Engineer: The target is the KH-like domain of the GTPase Der from Campylobacter curvus: QKIQTSKLNEVIEEATKAHPIPREKGKSVKIYYAAQFGFAPPKIALIMNRPKCLHFSYKRYLINKLRQNFELSGVPIVLAPKKRG

The starting design is a 69-residue minibinder: SMEKFTKSEKTIIDVIANVYEENGGIWTEASFQKAMRRLREMKKTDKYKDLVASKKDVKSLAKLLIGVN

Backbone model:
Amino acid sequence: QKIQTSKLNEVIEEATKAHPIPREKGKSVKIYYAAQFGFAPPKIALIMNRPKCLHFSYKRYLINKLRQNFELSGVPIVLAPKKRG
Amino acid sequence: SMEKFTKSEKTIIDVIANVYEENGGIWTEASFQKAMRRLREMKKTDKYKDLVASKKDVKSLAKLLIGVN
């Protein structure tokens, strides 16, 4: 199922506002944009300044928010951090 | 923080992602040409009249999103 990109980015923005991504050695870790690029399972690119700093616990937090907002309970979701910047 | 993507770049990413999904998760020269045609057609509409989408932009953003040249 295709997640509308604008809704995807709204959910990601709200999730990071509510629970900010931990800084890495004093440097900000930011998600600039999200886009779905795969189905079965949903594969979501997270375009970031520091993708290697998106640790498992935070990925789990984002996946839980996506499942809640898009009714994807029990659906495997693949988050793919990508570097820009 | 400074915005890392322009409005045009976000539009290009969305088109690349959609074409990639439509092609079953495959990115070929035909996929690239389909994306270029779609972007050119979008530029003809009022909503996207200011769209800037060079071949270089599409290739670099496809590499970023999908990991292909």
């Amino acid at each position: 199922q295709k997640i509308q990109t604008s809704k995807l980015n709204e959910v990601i923005e709200e999730a990071t506002k509510a629970h900010p991504i931990p800084r890495e050695k004093g440097k900000s870790v930011k998600i600039y944009y999200a886009a779905q690029f795969g189905f079965a399972p949903p594969k979501i690119a997270l375009i970031m300044n520091r993708p290697k700093c998106l640790h498992f616990s935070y990925k789990r937090y984002l996946i839980n928010k996506l499942r809640q907002n898009f009714e994807l309970s029990g659906v495997p979701i693949v988050l793919a951090p990508k570097k820009r910047g | 923080s400074m915005e890392k993507f322009t409005k045009s770049e976000k539009t290009i990413i969305d088109v690349i992602a959609n074409v990639y999904e439509e092609n079953g998760g495959i990115w070929t020269e035909a996929s690239f040409q389909k994306a270029m045609r779609r972007l050119r057609e979008m530029k003809k509409t009022d909503k996207y009249k200011d769209l800037v989408a060079s071949k270089k932009d599409v290739k670099s953003l496809a590499k970023l999103l999908i990991g292909v040249n």

Where does it sit?

Analyst: Mainly against the target's strands, around Y32, Y33, F37 and I47, with target loop residues K2, F39 and R84 alongside. The binder uses its opening loop and helices 1 and 3. All structures and outcomes here are computed predictions, unverified by measurement.

Engineer: The first trial is L64R. Binder L64, in helix 3, rests against target I47 and R84. Does the swap help or hurt?

Analyst: It is predicted to hurt, and no reliable pose emerges. Arginine probably suits neither the nonpolar I47 nor the positive R84.

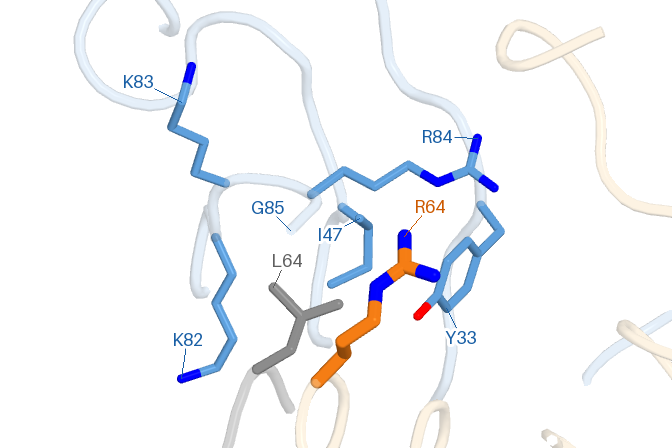
L64R near target I47 and R84, with the old side chain gray, the new one orange and target residues blue. Throughout, dashed lines are the polar contacts of just the one model drawn; only those that persist from model to model count as bonds in the text.

Engineer: In helix 1, E9 forms a salt bridge with target R84, and Y20 touches target F37. With E9Y/Y20I, does binding drop?

Analyst: Yes, predicted binding drops, and the placement is uncertain. Losing either the charge pair or the aromatic contact could be responsible.

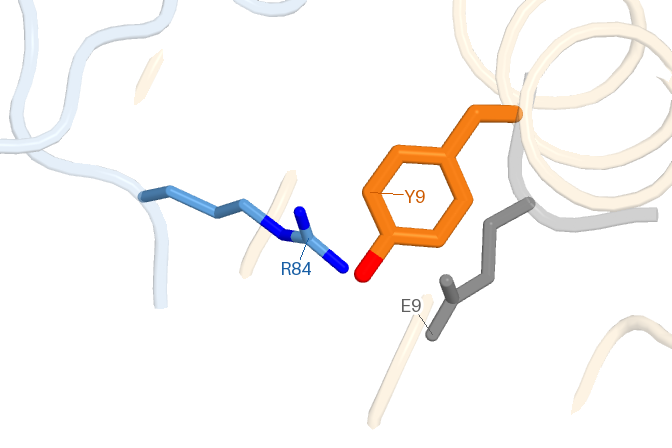
E9Y beside target R84.

Engineer: E9N/L61F replaces that same glutamate and L61 in helix 3, which grazes target R84. Is it affinity-enhancing, affinity-reducing or neutral?

Analyst: Affinity-reducing, as modelled, with no dependable pose. The missing negative charge is again a suspect, though L61F may contribute.

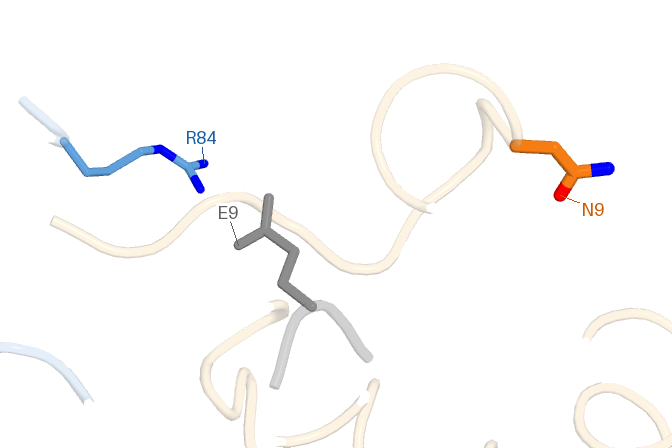
E9N near target R84, with the variant laid onto the earlier design's pose.

Engineer: Binder E21, in helix 1, touches target F39. What happens to binding with E21M?

Analyst: It is expected to improve greatly. M21 lies against target K2, Q36, F37, G38 and F39, and binder L65 gains a backbone hydrogen bond to target K82. A flexible, nonpolar chain probably fits this partly aromatic patch better than a carboxylate, which is costly to bury. E21M is carried forward in the best design so far.

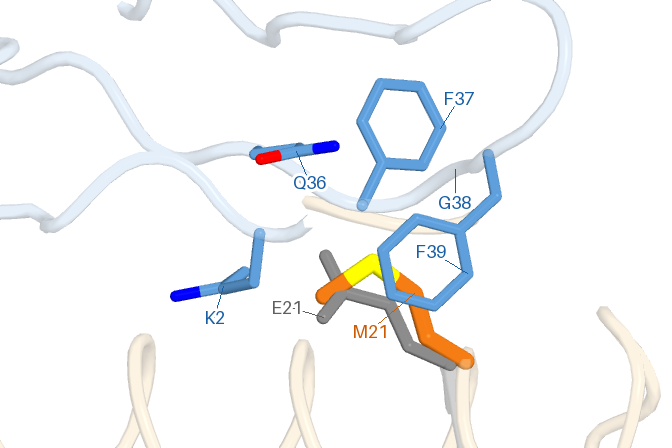
E21M among target K2, Q36, F37, G38 and F39.

Engineer: F5, in the binder's opening loop, contacts target Y32, Y33, I47 and R84. Tell me whether F5D affects binding.

Analyst: It seems to: predicted binding weakens sharply, with no settled pose. A small, charged aspartate probably cannot replace the ring's nonpolar packing.

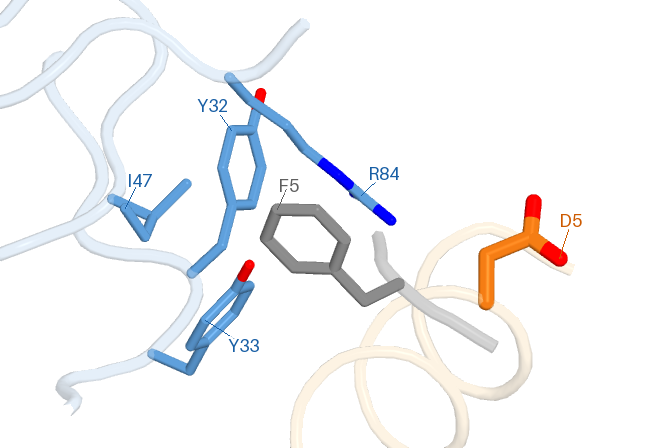
F5D with target Y32, Y33, I47 and R84.

Engineer: In the same loop, E3 hydrogen-bonds to target Y32 and touches both it and G85. Does E3I help or hurt?

Analyst: It hurts in the prediction. I3 finds no lasting contact, and binder D14 stops packing against target Y33. Isoleucine may give up the glutamate's interactions without offering anything in return.

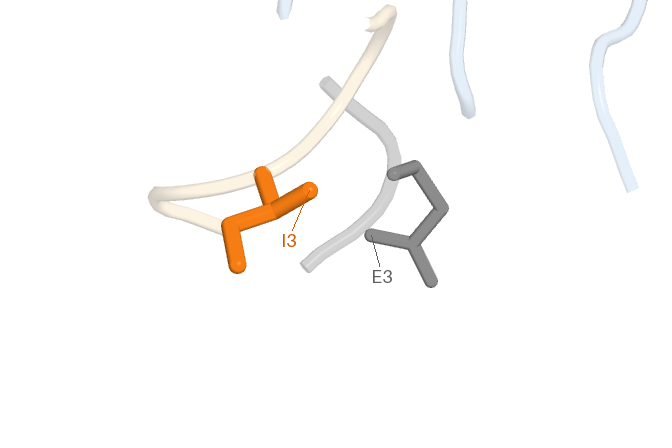
E3I, with the old binder laid onto the new pose and no target residue close enough to draw.

Engineer: L65, in helix 3, touches target F37 besides making that backbone bond to K82. Does binding drop with L65I?

Analyst: Yes, computed binding drops. I65 touches target F37, A45 and I47, but the hydrogen bond is gone. Branching next to the backbone may shift the helix, costing more than the added packing repays.

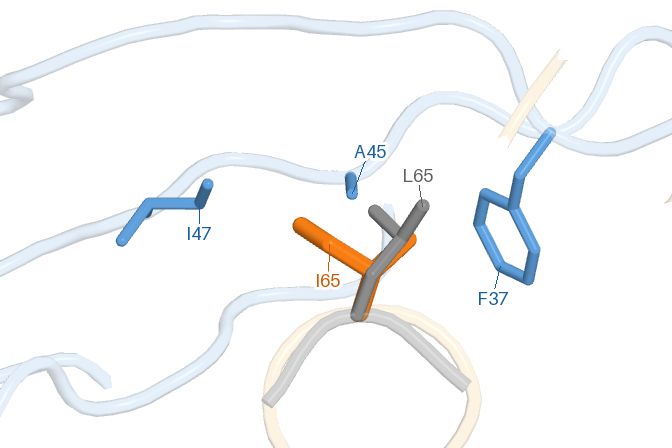
L65I with target F37, A45 and I47.

Engineer: S1Q/L64K changes the binder's first residue, which brushes target K30, and the leucine against target I47 and R84. How would you classify it?

Analyst: As strongly affinity-reducing in the prediction, with no trustworthy pose. The swaps aren't separated, but L64R also suggests that positive charge is unwelcome here.

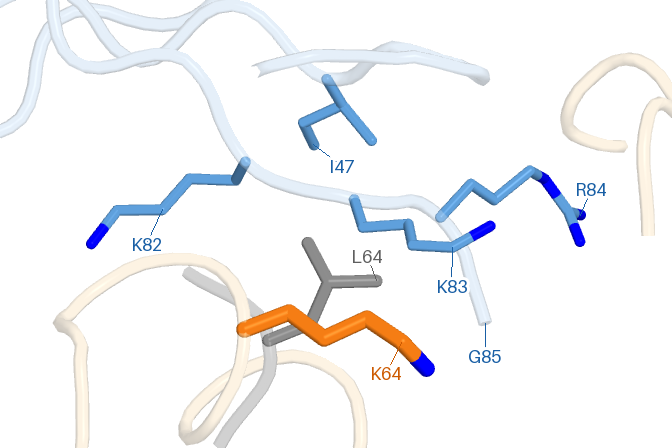
L64K near target I47, K82, K83 and R84.

Engineer: E9H/L64M replaces the salt-bridge partner of target R84 and that same leucine. What happens to binding?

Analyst: It is expected to deteriorate badly, and the pose is unresolved. Histidine is mostly uncharged, so a lost salt bridge is a plausible cause, though this trial cannot apportion blame.

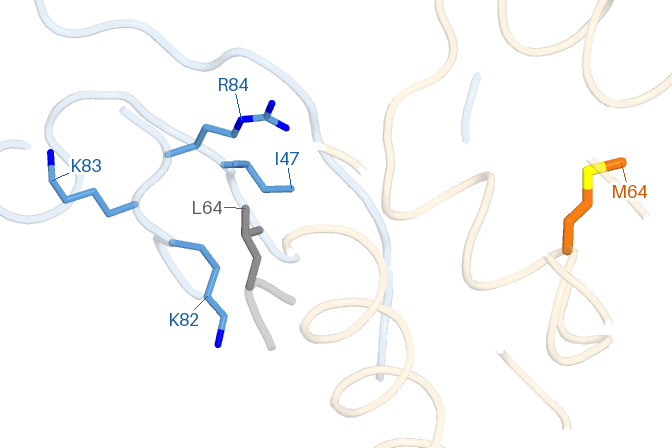
L64M near target I47 and R84, with the variant laid onto the earlier design's pose.

Engineer: Binder M21 covers target K2 and Q36 through F39. Does M21Q affect binding?

Analyst: It appears to: modelled binding weakens greatly. Q21 hydrogen-bonds to the backbone of target Q36 and touches Q36, F37 and G38, but loses K2 and F39. The polar bond apparently cannot make up for methionine's nonpolar fit.

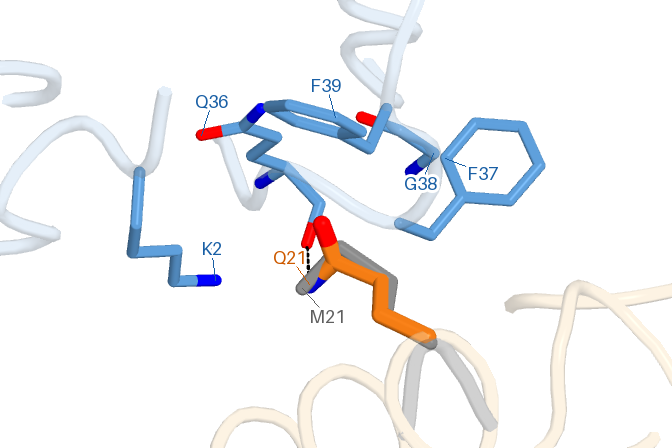
M21Q with target K2 and Q36 through F39.

Engineer: Back to binder L65, with its contacts to target F37 and K82. Does L65V help or hurt?

Analyst: It is predicted to hurt badly, leaving no reliable pose. Valine branches near the backbone like isoleucine and is smaller, so both helix shape and reach may suffer.

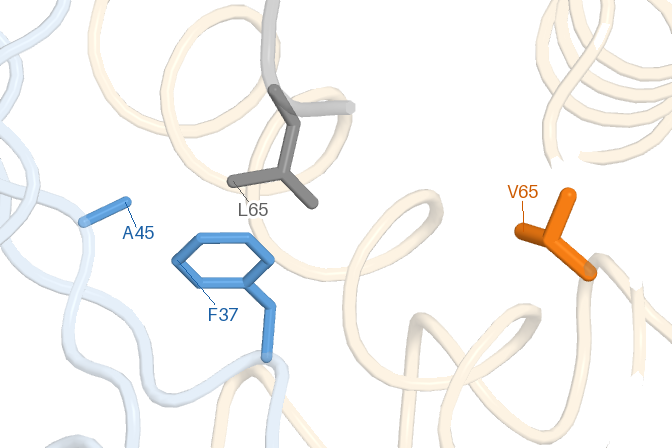
L65V near target F37 and A45, with the variant laid onto the earlier design's pose.

Engineer: F5W enlarges the ring lying against target Y32, Y33, I47 and R84. Does binding drop?

Analyst: Yes, predicted binding drops. The binder sits differently, with W5 touching target N9 and Y33. Tryptophan may be too bulky for phenylalanine's niche.

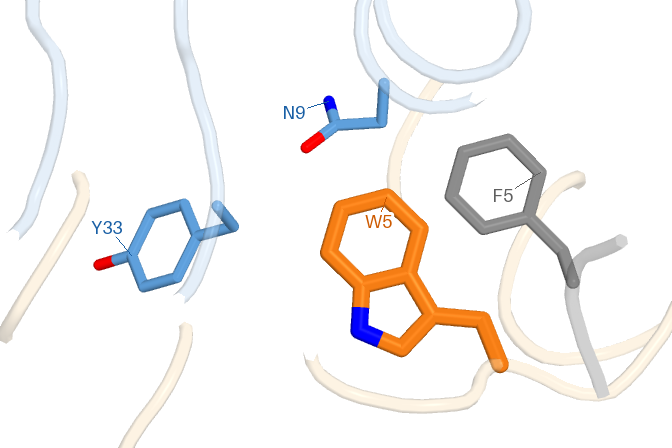
F5W near target N9 and Y33, with the old binder laid onto the new pose.

Engineer: Classify F5Y/D14P. It changes that same ring and D14 in helix 1, which touches and hydrogen-bonds to target Y33.

Analyst: Strongly affinity-reducing, as computed. Y5 has no stable contact, P14 touches target T5, and binder L65 loses its bond to target K82. The added hydroxyl may fit poorly, proline may distort the helix, or both.

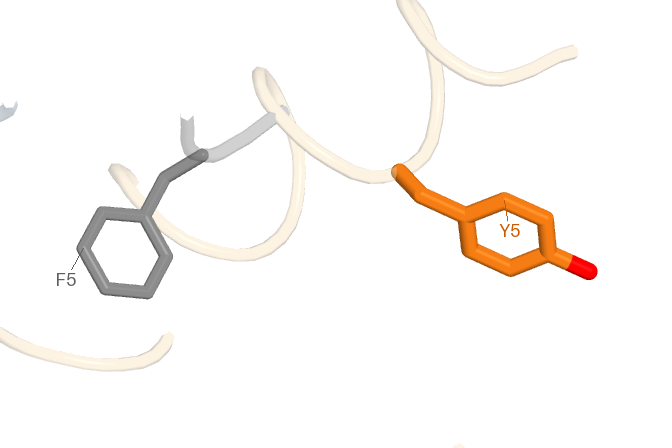
F5Y, with the old binder laid onto the new pose and no target residue close enough to draw.

Engineer: In helix 1, K10 leans on target Y33, and M21 on the patch around target F37. What happens with K10M/M21Y?

Analyst: Predicted binding deteriorates severely, with no clear placement. A rigid tyrosine may not fit where methionine bends, but K10M could also matter.

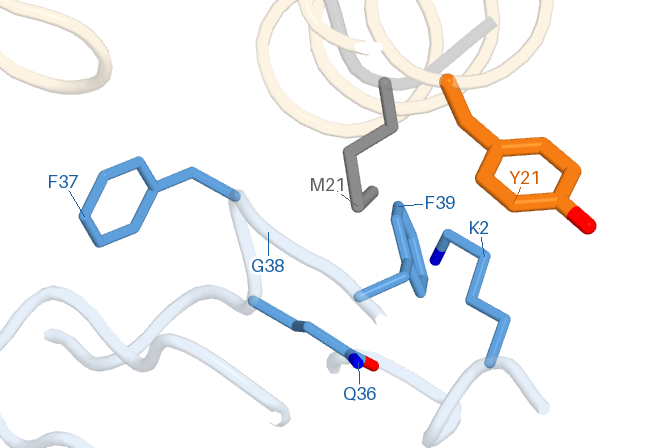
M21Y with target K2 and Q36 through F39.

Engineer: E3Y/M21L changes the glutamate against target Y32 and G85, plus that methionine. Does it affect binding?

Analyst: It seems to: computed binding is far weaker. Y3 touches and hydrogen-bonds to target R84. L21 keeps the patch except target Q36, and binder A17 loses contact with target F37. Branched leucine may seat the helix less well, though neither swap is isolated.

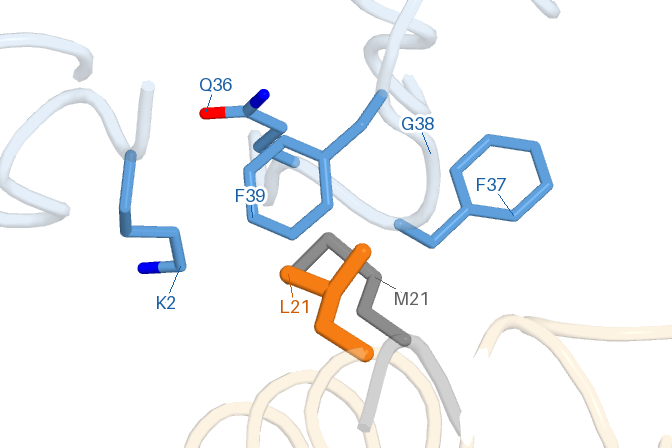
M21L with target K2 and Q36 through F39.

Engineer: In the best design so far, A17 of helix 1 sits against target F37. Does A17I help or hurt?

Analyst: It is predicted to hurt greatly, and no convincing pose appears. There is probably room only for a small side chain.

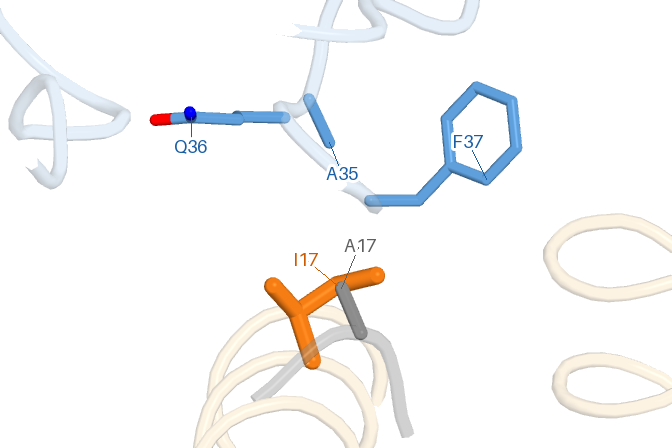
A17I beside target A35, Q36 and F37.

Engineer: Judge E3G/L64M. Binder E3 contacts target Y32 and G85, and L64 contacts target I47 and R84. Does binding drop?

Analyst: No, predicted binding climbs, and both swaps are carried forward. The backbones of binder G3 and K4 hydrogen-bond to target R84. M64 keeps target I47, which binder I13 now also touches, while L65 leaves target F37. Glycine may let the loop turn toward R84, but neither swap earns the credit alone. L64M's presence here does point toward E9H as the problem in E9H/L64M.

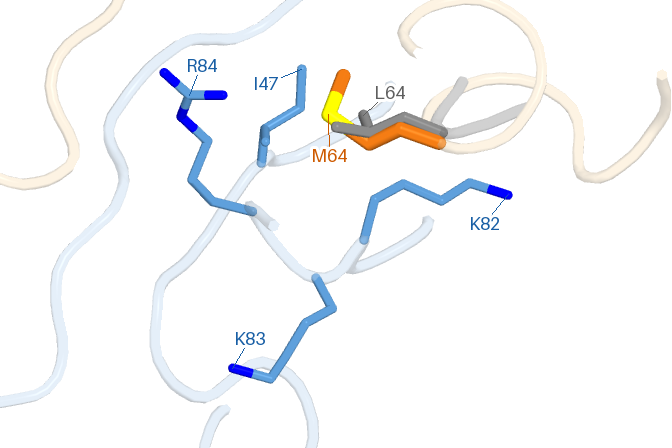
L64M with target I47, K82, K83 and R84.

Engineer: N69, at the binder's tail, has no persistent target contact. How would you classify N69Q?

Analyst: About neutral in the prediction, so it is not kept. Q69 makes no lasting contact either, which probably explains why.

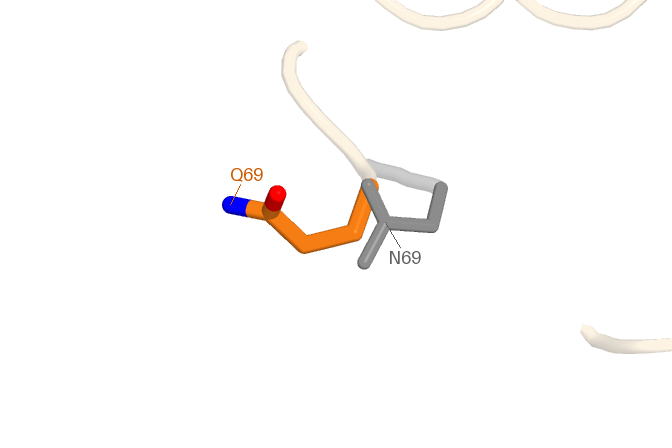
N69Q, with no target residue close enough to draw.

Engineer: Which design is best overall?

Analyst: E3G/E21M/L64M, predicted to bind far better than the start, with a confidently modelled interface: SMGKFTKSEKTIIDVIANVYMENGGIWTEASFQKAMRRLREMKKTDKYKDLVASKKDVKSLAKMLIGVN

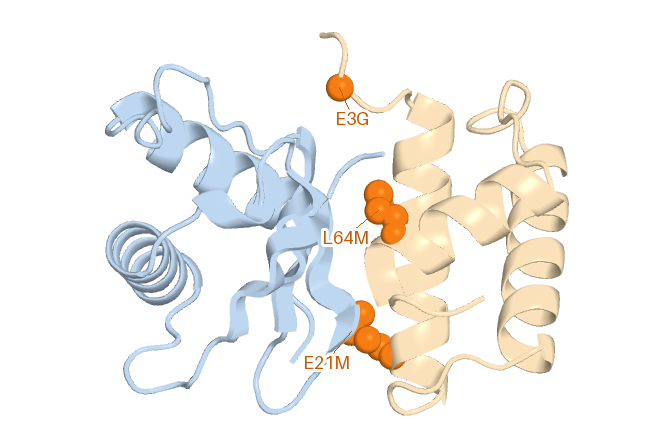
The final complex, with the target pale blue, the binder pale orange and the side chains that differ from the start as orange spheres.

Engineer: What does this target want from a binder?

Analyst: The predictions favor closely fitted nonpolar side chains: methionine at binder position 21 for target K2 and Q36 through F39, phenylalanine at 5 for target Y32, Y33, I47 and R84, and a small alanine at 17 against target F37. Binder K10, I13 and D14 cover target Y33, and Y20 adds to the F37 contact, though none is tested alone.

Near target R84, they favor glutamate at binder position 9 and glycine at 3 paired with methionine at 64, all judged from combined swaps. Leucine at 65 preserves the backbone bond to target K82.

They disfavor positive charge at binder position 64, polar or charged side chains at 21, bulk at 17, branching near the backbone at 65, and either an acid or a larger ring at 5.